# Fitting an antibody to beta-toxin Cl13

How can an antibody grip a surface that is both charged and greasy? On beta-toxin Cl13, the site includes a helical stretch where arginines and a glutamate surround a leucine, flanked by loops rich in aromatic and other nonpolar side chains. A binder must cover the nonpolar parts without leaving buried polar groups unpartnered.

Target sequence: KEGYLVDYHTGCKYTCAKLGDNDYCVRECRLRYYQSAHGYCYAFACWCTHLYEQAVVWPLPNKRCKGK

Starting antibody Fv: VH: QVQLVQSGAEVKKPGSSVKVSCKASGGTFSYFAISWVRQAPGQGLEWMGGIFQLLGLINYAQKFQGRVTITADESTSTAYMELSSLRSEDTAVYYCARKIGERNEVIDIWGQGTMVTVSS VL: DIQMTQSPSTLSASVGDRVTITCRASRDISDYLAWYQQKPGKAPKLLIYLADYLQSGVPSRFSGSGSGTEFTLTISSLQPDDFATYYCQQFTPDTPATFGGGTKVEIK

Predicted complex (target, then binder):
């Protein structure tokens, strides 16, 4: 599974600068998910890969980011 | 931005129970991701348990298994920790805290703490 | 459970000193280690997660290192605001979290 890292309280993505923030996104993905070995900045937000199937990713089912 | 506000200090007798509340302020508290940590006077930090409600994950430290119950009420944005069969050794500050991970207990935001004193 | 041994338990230092605190895990925890700072009467504050990644808003004089079973927190040049108690925490997924016993950093 893969998807955008999501803030559980706001429903918003974790933003990043374009090409400069891949290390940040790797670390944030690994912090959230124990199986994630990789992540990168994609379209100004952190995208996580190699996730377990039930991992919670953006968008949340019942919570939308204000300002989208 | 998000602040965790806990219920006030309590004085309890041995054998009774205490239920500490933890309410998010400044926002809606969804998909409860909370750890509970206590600290006895002059002592270190001790993890008691945690909840990640979206995946139905609730974990307790073995030391507290059977005495601790962690719950959450999404409609009121409030999490609860109840500790039963209190002893004097349970005298501590009890913290609720926001955990970052789905399956781990690392903490980025702490409540102010609730002092629970157990004495005869 | 995974036991965390933190040393020293107390450390006396002066402003400007380089301070190093160590934390040892009873088994391999990869990089699933966090460091917290706590001042008297206050809740702890997250400094470092995943062994070496600084939390937002934490001064760059704090750094972490280590992997597996041995970890260090370093303060490159101690400031007055840094006199506090520091705790490590292992947060290996699907394990009960455990904290080290703490290191109190005191003014010399």
């Amino acid at each position: 599974k893969e998807g955008y890292l999501v803030d559980y309280h706001t429903g918003c993505k974790y933003t990043c600068a374009k090409l400069g923030d891949n290390d940040y996104c790797v670390r944030e993905c690994r912090l959230r998910y124990y199986q994630s070995a990789h992540g990168y900045c994609y379209a100004f937000a952190c995208w996580c890969t190699h996730l377990y199937e039930q991992a919670v990713v953006w968008p949340l089912p019942n919570k939308r980011c204000k300002g989208k | 931005q998000v602040q965790l506000v806990q219920s006030g200090a309590e004085v309890k007798k041995p054998g009774s129970s205490v239920k500490v509340s933890c309410k998010a302020s400044g926002g809606t508290f969804s998909y409860f991701a909370i750890s509970w940590v206590r600290q006895a006077p002059g002592q270190g930090l001790e993890w008691m348990g945690g909840i990640f409600q979206l995946l139905g994950l609730i974990n307790y430290a073995q030391k507290f298994q059977g005495r601790v119950t962690i719950t959450a009420d999404e409609s009121t944005s409030t999490a609860y920790m109840e500790l039963s069969s209190l002893r004097s050794e349970d005298t501590a500050v009890y913290y609720c805290a926001r955990k970052i991970g789905e399956r781990n207990e690392v903490i980025d935001i702490w409540g102010q703490g609730t002092m629970v004193t157990v004495s005869s | 459970d995974i036991q965390m041994t933190q040393s020293p338990s107390t450390l006396s230092a002066s402003v400007g000193d380089r301070v190093t605190i160590t934390c040892r895990a009873s088994r391999d925890i990869s990089d699933y280690l966090a460091w917290y700072q706590q001042k008297p009467g206050k809740a702890p504050k997250l400094l470092i997660y995943l062994a070496d990644y600084l939390q937002s808003g934490v001064p760059s004089r704090f750094s972490g290192s280590g992997s597996g079973t041995e970890f260090t927190l370093t303060i490159s040049s101690l400031q007055p605001d840094d006199f506090a108690t520091y705790y490590c925490q292992q947060f290996t997924p699907d394990t009960p979290a455990t904290f080290g016993g703490g290191t109190k950093v005191e003014i010399k």

Numbering runs sequentially along each chain, not by an antibody convention. Residues marked heavy or light belong to the antibody. All structures and outcomes here are computed, and nothing has been measured. Each trial mutates the working design, the best so far, and is compared with it.

## Trial 1

Q: What happens on changing heavy valine 106 to glycine, in CDR-H3?

A: The mutation is predicted to be severely damaging and is dropped. Heavy Val106 rests against target Leu31, whereas the glycine variant cannot be placed reliably on the toxin. Losing the side chain probably removes nonpolar cover and loosens the loop.

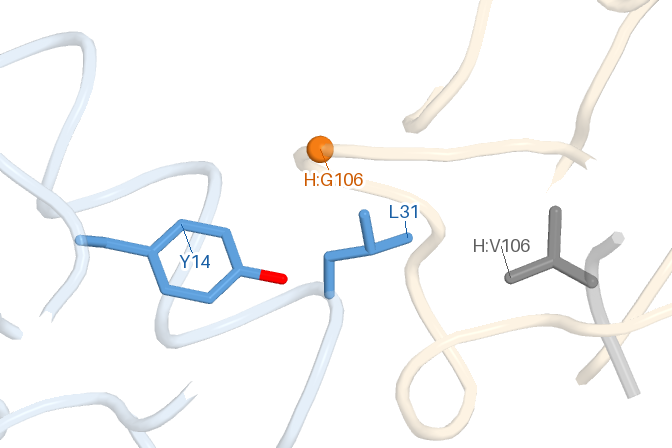
Heavy valine 106 to glycine, overlaid on the earlier pose near target Tyr14 and Leu31, with the old side chain gray, the new orange and target residues blue. These views use one predicted model apiece and draw its polar contacts as dashes; a bond that most other predictions lack is treated as absent in the text.

## Trial 2

Q: What comes of heavy phenylalanine 29 to isoleucine, in CDR-H1?

A: Predicted binding is improved, and the mutation enters the working design. The phenylalanine lies against target His9, but the isoleucine has no lasting contact with the toxin. Elsewhere, light Tyr32 gains a hydrogen bond to the backbone of target Arg30. The local contacts do not explain the benefit, which may be indirect.

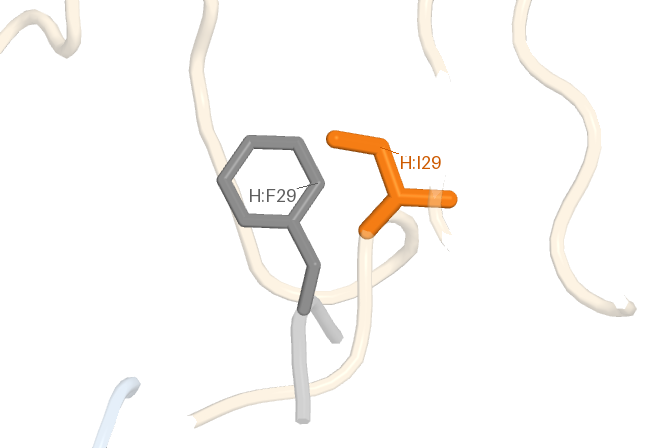
Heavy phenylalanine 29 to isoleucine, with the old binder overlaid on the new pose and no target residue near enough to draw.

## Trial 3

Q: How does the design respond to heavy threonine 28 to isoleucine, in CDR-H1, with light tyrosine 49 to threonine, in the framework?

A: The modelled interface improves, and both mutations are kept. Heavy position 28 only grazes target Lys63 either way. Light Thr49 retains the tyrosine's contact with target Leu31 but gives up its hydrogen bonds to Arg27 and Glu28. Light Tyr53 now bonds to that glutamate, perhaps because the smaller neighbour leaves room. Heavy Arg103 gains contact with target Tyr34 and light Leu50 with target Arg30, while heavy Tyr31 loses its bond to the target Asn62 backbone. Neither mutation can be credited alone.

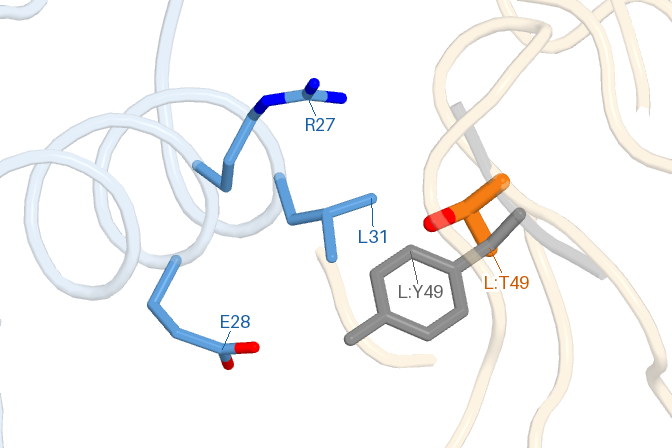
Light tyrosine 49 to threonine, beside target Arg27, Glu28 and Leu31.

## Trial 4

Q: What follows from heavy isoleucine 28 to valine, in CDR-H1, with heavy leucine 54 to valine, in CDR-H2?

A: Predicted affinity decreases sharply, and both are discarded. Beforehand, heavy Ile28 skims target Lys63 and heavy Leu54 leans on target Val56; afterwards, no dependable pose emerges. Valine may be too short to reach from position 54, but the two effects cannot be separated.

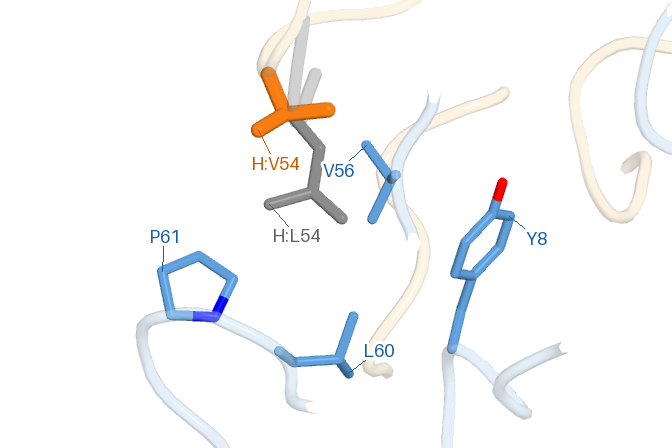
Heavy leucine 54 to valine, overlaid on the earlier pose near target Tyr8, Val56, Leu60 and Pro61.

## Trial 5

Q: What is the effect of light serine 30 to arginine, in CDR-L1, with light threonine 49 to isoleucine, in the framework?

A: The pair is predicted to be very harmful and is not retained. The serine only brushes target Arg30 and Gln35. The arginine lies along Gln35 and bonds to its backbone, but brings a positive charge close to the target's Arg30. Light Ile49, like threonine, touches target Leu31. Heavy Tyr31 regains its backbone bond to target Asn62, yet light Asp52 loses its salt bridge to target Arg27 and light Tyr53 its bond to Glu28. Charge repulsion or crowding at position 49 could be responsible.

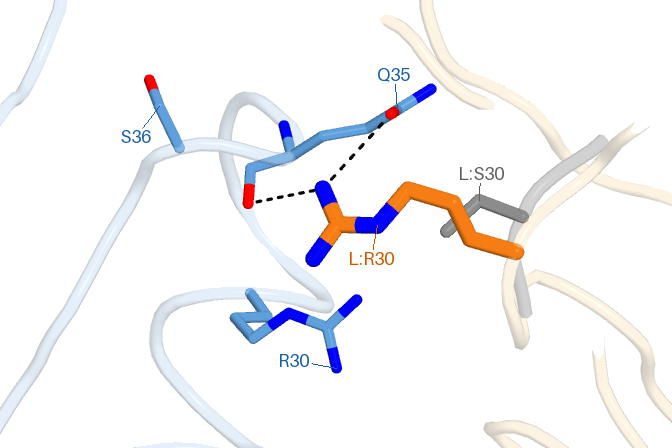
Light serine 30 to arginine, near target Arg30, Gln35 and Ser36.

## Trial 6

Q: What about light tyrosine 32 to tryptophan, in CDR-L1, with light threonine 92 to valine, in CDR-L3?

A: These mutations are predicted to be advantageous, and both join the working design. The tyrosine touches target Gln35 and bonds to its backbone. Tryptophan gives up that bond but spreads across target Arg30, Tyr34 and Gln35, a patch plausibly suited to a broad aromatic ring. Light Val92 just reaches Gln35, where threonine has no persistent contact, and heavy Tyr31 recovers its bond to the target Asn62 backbone. Each mutation's share is unknown.

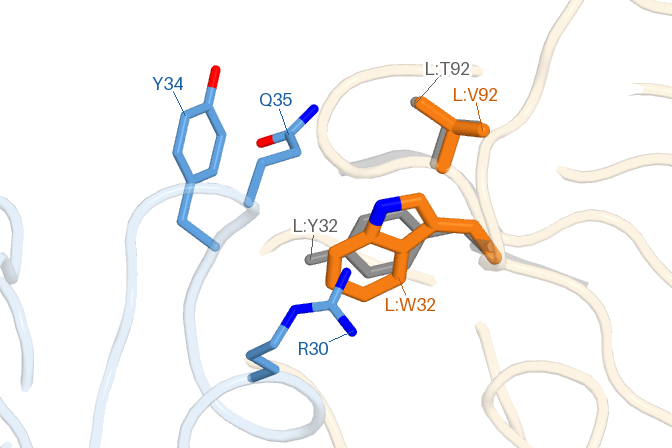
Light tyrosine 32 to tryptophan and threonine 92 to valine, with target Arg30, Tyr34 and Gln35.

## Trial 7

Q: How does light leucine 50 to tyrosine, in CDR-L2, fare?

A: The modelled interface deteriorates greatly, so leucine stays. It nestles among target Arg27, Arg30 and Leu31. Tyrosine bonds to the Leu31 backbone and keeps the Arg30 and Leu31 contacts, but loses Arg27. Light Tyr53 comes away from target Glu28 and Leu31, and heavy Arg103 from target Tyr34. The ring seems too bulky for its neighbours.

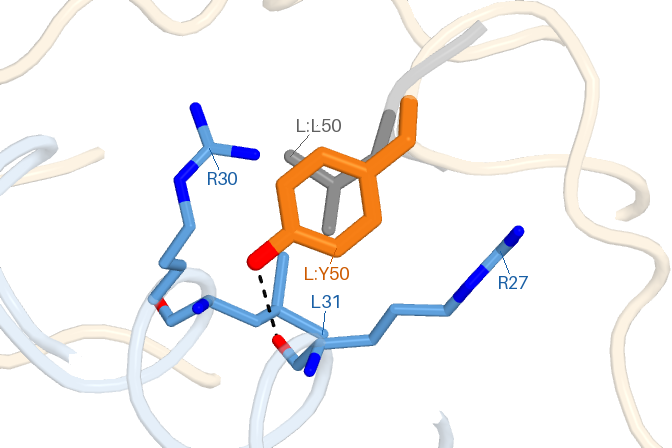
Light leucine 50 to tyrosine, among target Arg27, Arg30 and Leu31.

## Trial 8

Q: What does light aspartate 52 to proline do in CDR-L2?

A: Predicted binding is reduced, and the mutation is set aside. The aspartate forms a salt bridge with target Arg27, while proline makes no stable contact. Light Tyr53 also loses its hold on target Glu28 and Leu31. Both the missing charge and proline's constrained backbone may contribute.

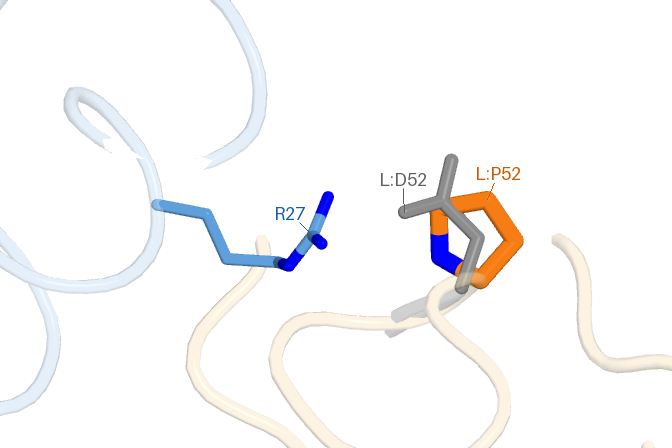
Light aspartate 52 to proline, opposite target Arg27.

## Trial 9

Q: What results from heavy tyrosine 31 to serine, in CDR-H1?

A: The mutation is predicted to be tolerated, with no clear gain, so tyrosine remains. The ring touches target Tyr8, Leu60 and Pro61 and bonds to the Asn62 backbone. Serine keeps only the Tyr8 contact, suggesting that the others add little.

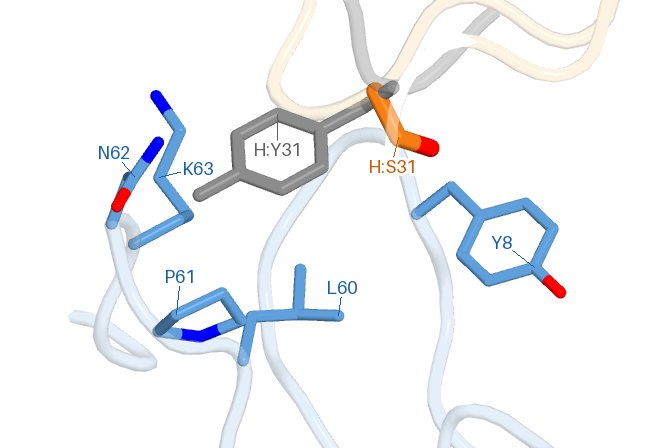
Heavy tyrosine 31 to serine, near target Tyr8, Leu60, Pro61, Asn62 and Lys63.

## Trial 10

Q: What happens with light tyrosine 53 to leucine, in CDR-L2, and light proline 93 to glutamine, in CDR-L3?

A: Predicted affinity decreases steeply, and neither is adopted. The tyrosine spans target Arg27, Glu28 and Leu31 and bonds to Glu28; leucine, lacking a hydroxyl, meets only Arg27. The proline sits against target Tyr34 and Gln35, while glutamine keeps Tyr34 and bonds to the Gln35 backbone. Heavy Glu102 gains packing against target Tyr52, but light Asp94 loses its bond to target Tyr34. Lost helix coverage or a looser CDR-L3 could explain the result.

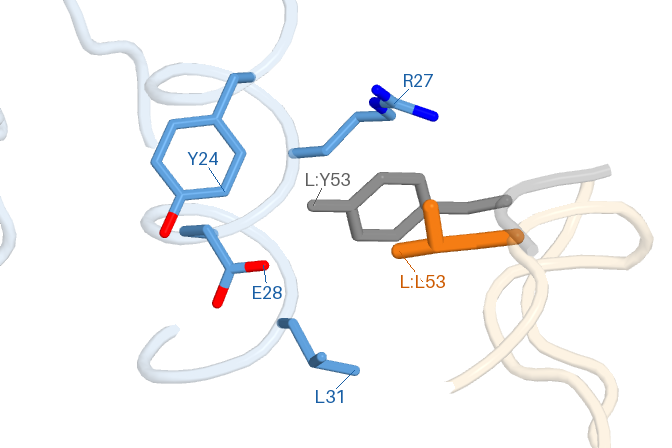
Light tyrosine 53 to leucine, beside target Tyr24, Arg27, Glu28 and Leu31.

## Trial 11

Q: How do heavy arginine 98 to isoleucine and heavy glycine 101 to serine affect CDR-H3?

A: Together they are predicted to be highly damaging, and the working design stands. Heavy position 98 loses a faint contact with target His9. The glycine skirts target Leu31 and Arg32, whereas serine presses on Arg32 and bonds to target Glu28 and, through backbone, Tyr14. The pose shifts: heavy Phe52 trades target Tyr8 for Tyr34, heavy Tyr31 leaves target Leu60 and Asn62, and heavy Glu102 nears the like-charged target Asp7. Either mutation might reshape the loop.

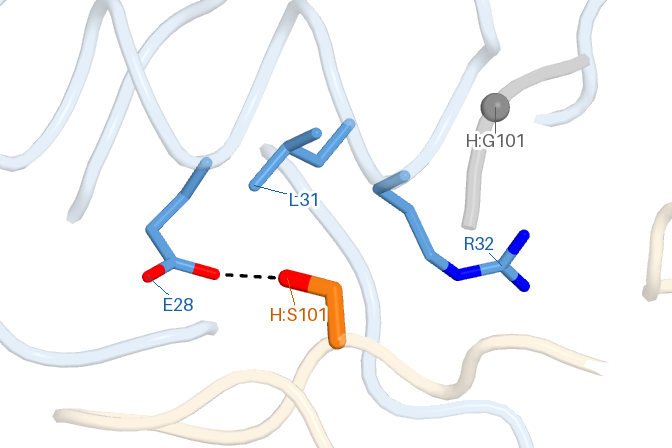
Heavy glycine 101 to serine, with the old binder overlaid on the new pose, near target Glu28, Leu31 and Arg32.

## Trial 12

Q: What if light serine 30 to methionine, in CDR-L1, accompanies light aspartate 52 to proline, in CDR-L2?

A: The modelled interface deteriorates, and both are left out. Methionine glances off target Gln35, where serine now has no regular contact. Proline again removes the salt bridge to target Arg27; light Tyr53 parts from target Glu28, and heavy Tyr31 from target Tyr8. This resembles proline alone, so methionine offers no evident rescue.

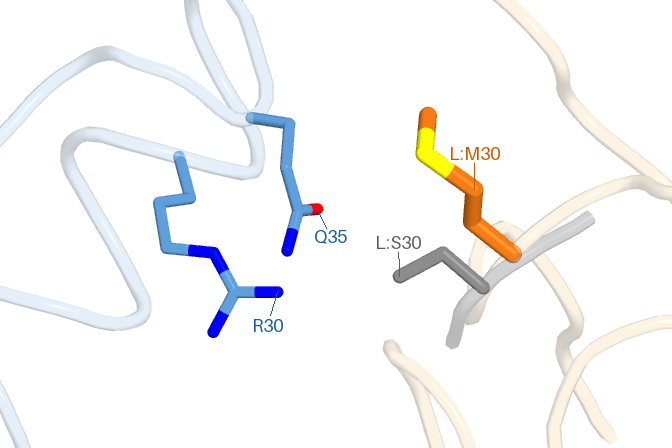
Light serine 30 to methionine, near target Arg30 and Gln35.

## Trial 13

Q: What comes of heavy leucine 54 to methionine, in CDR-H2?

A: Predicted binding is essentially unchanged, and leucine is retained. Methionine preserves the contact with target Val56 and also reaches Pro61. Either side chain appears long and nonpolar enough for this patch.

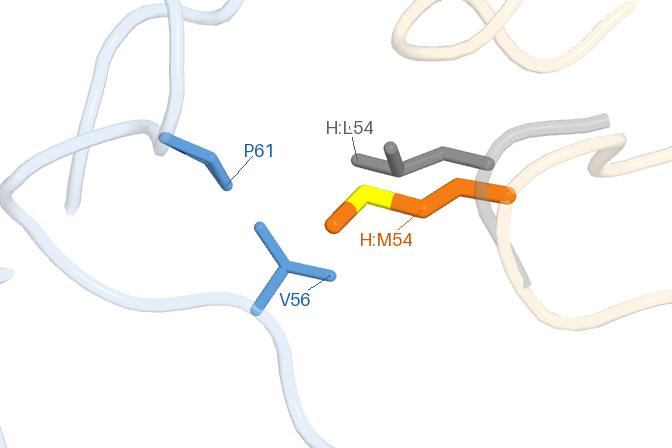
Heavy leucine 54 to methionine, with target Val56 and Pro61.

## Trial 14

Q: What is the effect of heavy glycine 101 to aspartate, in CDR-H3?

A: The mutation is predicted to be strongly harmful and is rejected. Aspartate lies against target Arg32, which glycine only skims, but forms no salt bridge. Heavy Glu102 loses its packing and backbone bond with that arginine, and heavy Leu54 leaves target Val56. Together with the serine variant, this suggests the loop has little room for a side chain here.

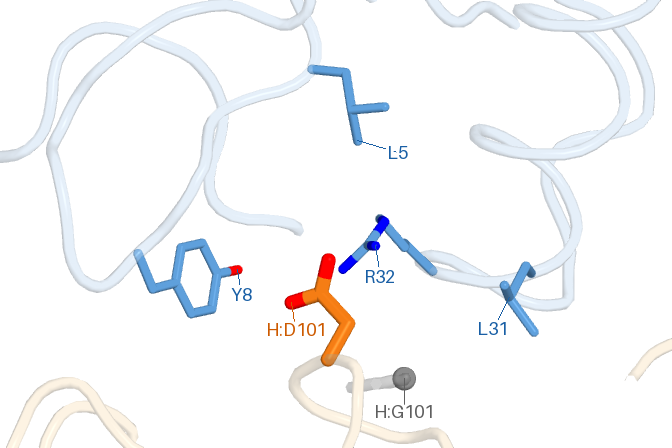
Heavy glycine 101 to aspartate, among target Leu5, Tyr8, Leu31 and Arg32.

## Trial 15

Q: How does heavy glycine 27 to glutamate, in CDR-H1, fare?

A: It is predicted to be harmless but no better, so glycine stays. Both residues make only marginal contact with target His9, and the added charge probably remains in solvent.

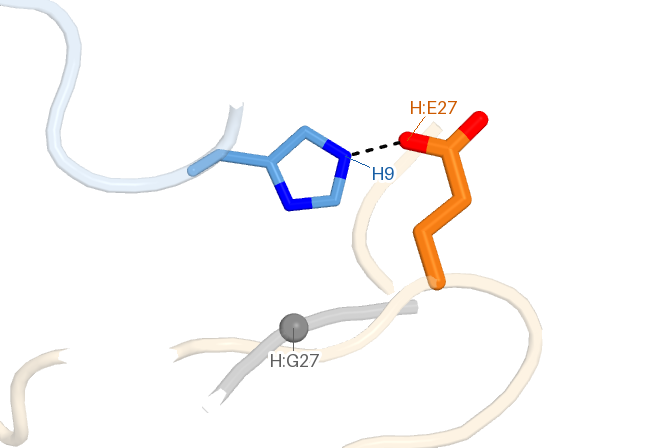
Heavy glycine 27 to glutamate, with the old binder overlaid on the new pose, near target His9.

## Trial 16

Q: What follows from heavy glycine 26 to methionine, in CDR-H1?

A: Predicted affinity holds about level, and the mutation is not carried forward. Glycine's backbone hydrogen bond to target His9 gives way to methionine's packing against it, apparently an even exchange.

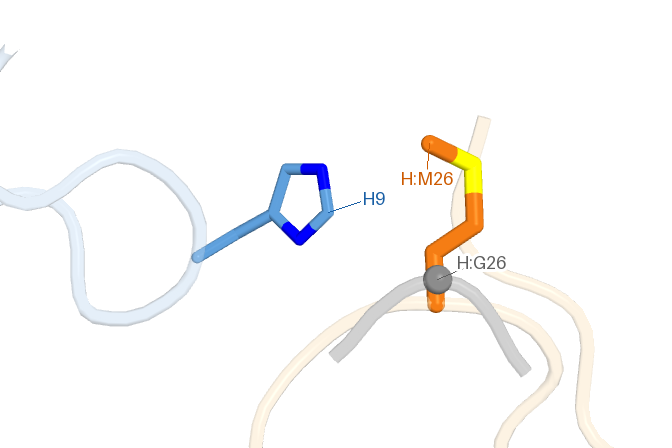
Heavy glycine 26 to methionine, beside target His9.

## The resulting design

The best design comes from trial 6 and carries heavy Ile28 and Ile29 with light Trp32, Thr49 and Val92. Its predicted binding is greatly improved over the start, and its interface is modelled with confidence.

Final sequence: VH: QVQLVQSGAEVKKPGSSVKVSCKASGGIISYFAISWVRQAPGQGLEWMGGIFQLLGLINYAQKFQGRVTITADESTSTAYMELSSLRSEDTAVYYCARKIGERNEVIDIWGQGTMVTVSS VL: DIQMTQSPSTLSASVGDRVTITCRASRDISDWLAWYQQKPGKAPKLLITLADYLQSGVPSRFSGSGSGTEFTLTISSLQPDDFATYYCQQFVPDTPATFGGGTKVEIK

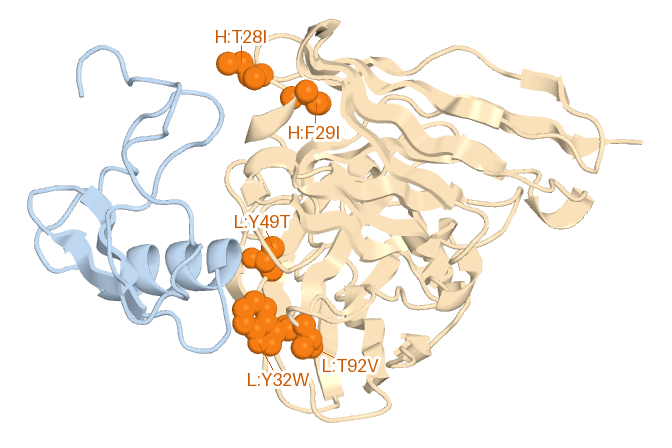
The final complex, with the target pale blue, the binder pale orange and side chains that differ from the start as orange spheres.

## What this target wants

The predictions favor nonpolar cover for target Leu31, supplied by heavy Ile100 and light Leu50 and Phe91, with a small threonine at light 49. Around it, light Asp31 and Asp52 pair with target Arg30 and Arg27, light Tyr53 offers a hydroxyl to target Glu28, and light Trp32 lays a broad ring beside target Tyr34 and Gln35.

They also favor preserving CDR-H3, including heavy Gly101 and Val106. Its Glu102, never mutated here, bonds to target Tyr8 and Tyr52 and the backbones of Arg32 and Val56. Leucine or methionine at heavy 54 suits target Val56, while heavy 26, 27 and 31 tolerate the substitutions tried.

The predictions argue against tyrosine at light 50, proline at light 52, aspartate at heavy 101, glycine at heavy 106 and, less certainly, positive charge near target Arg30. A new hydrogen bond is unlikely to pay if it displaces established contacts along the helix.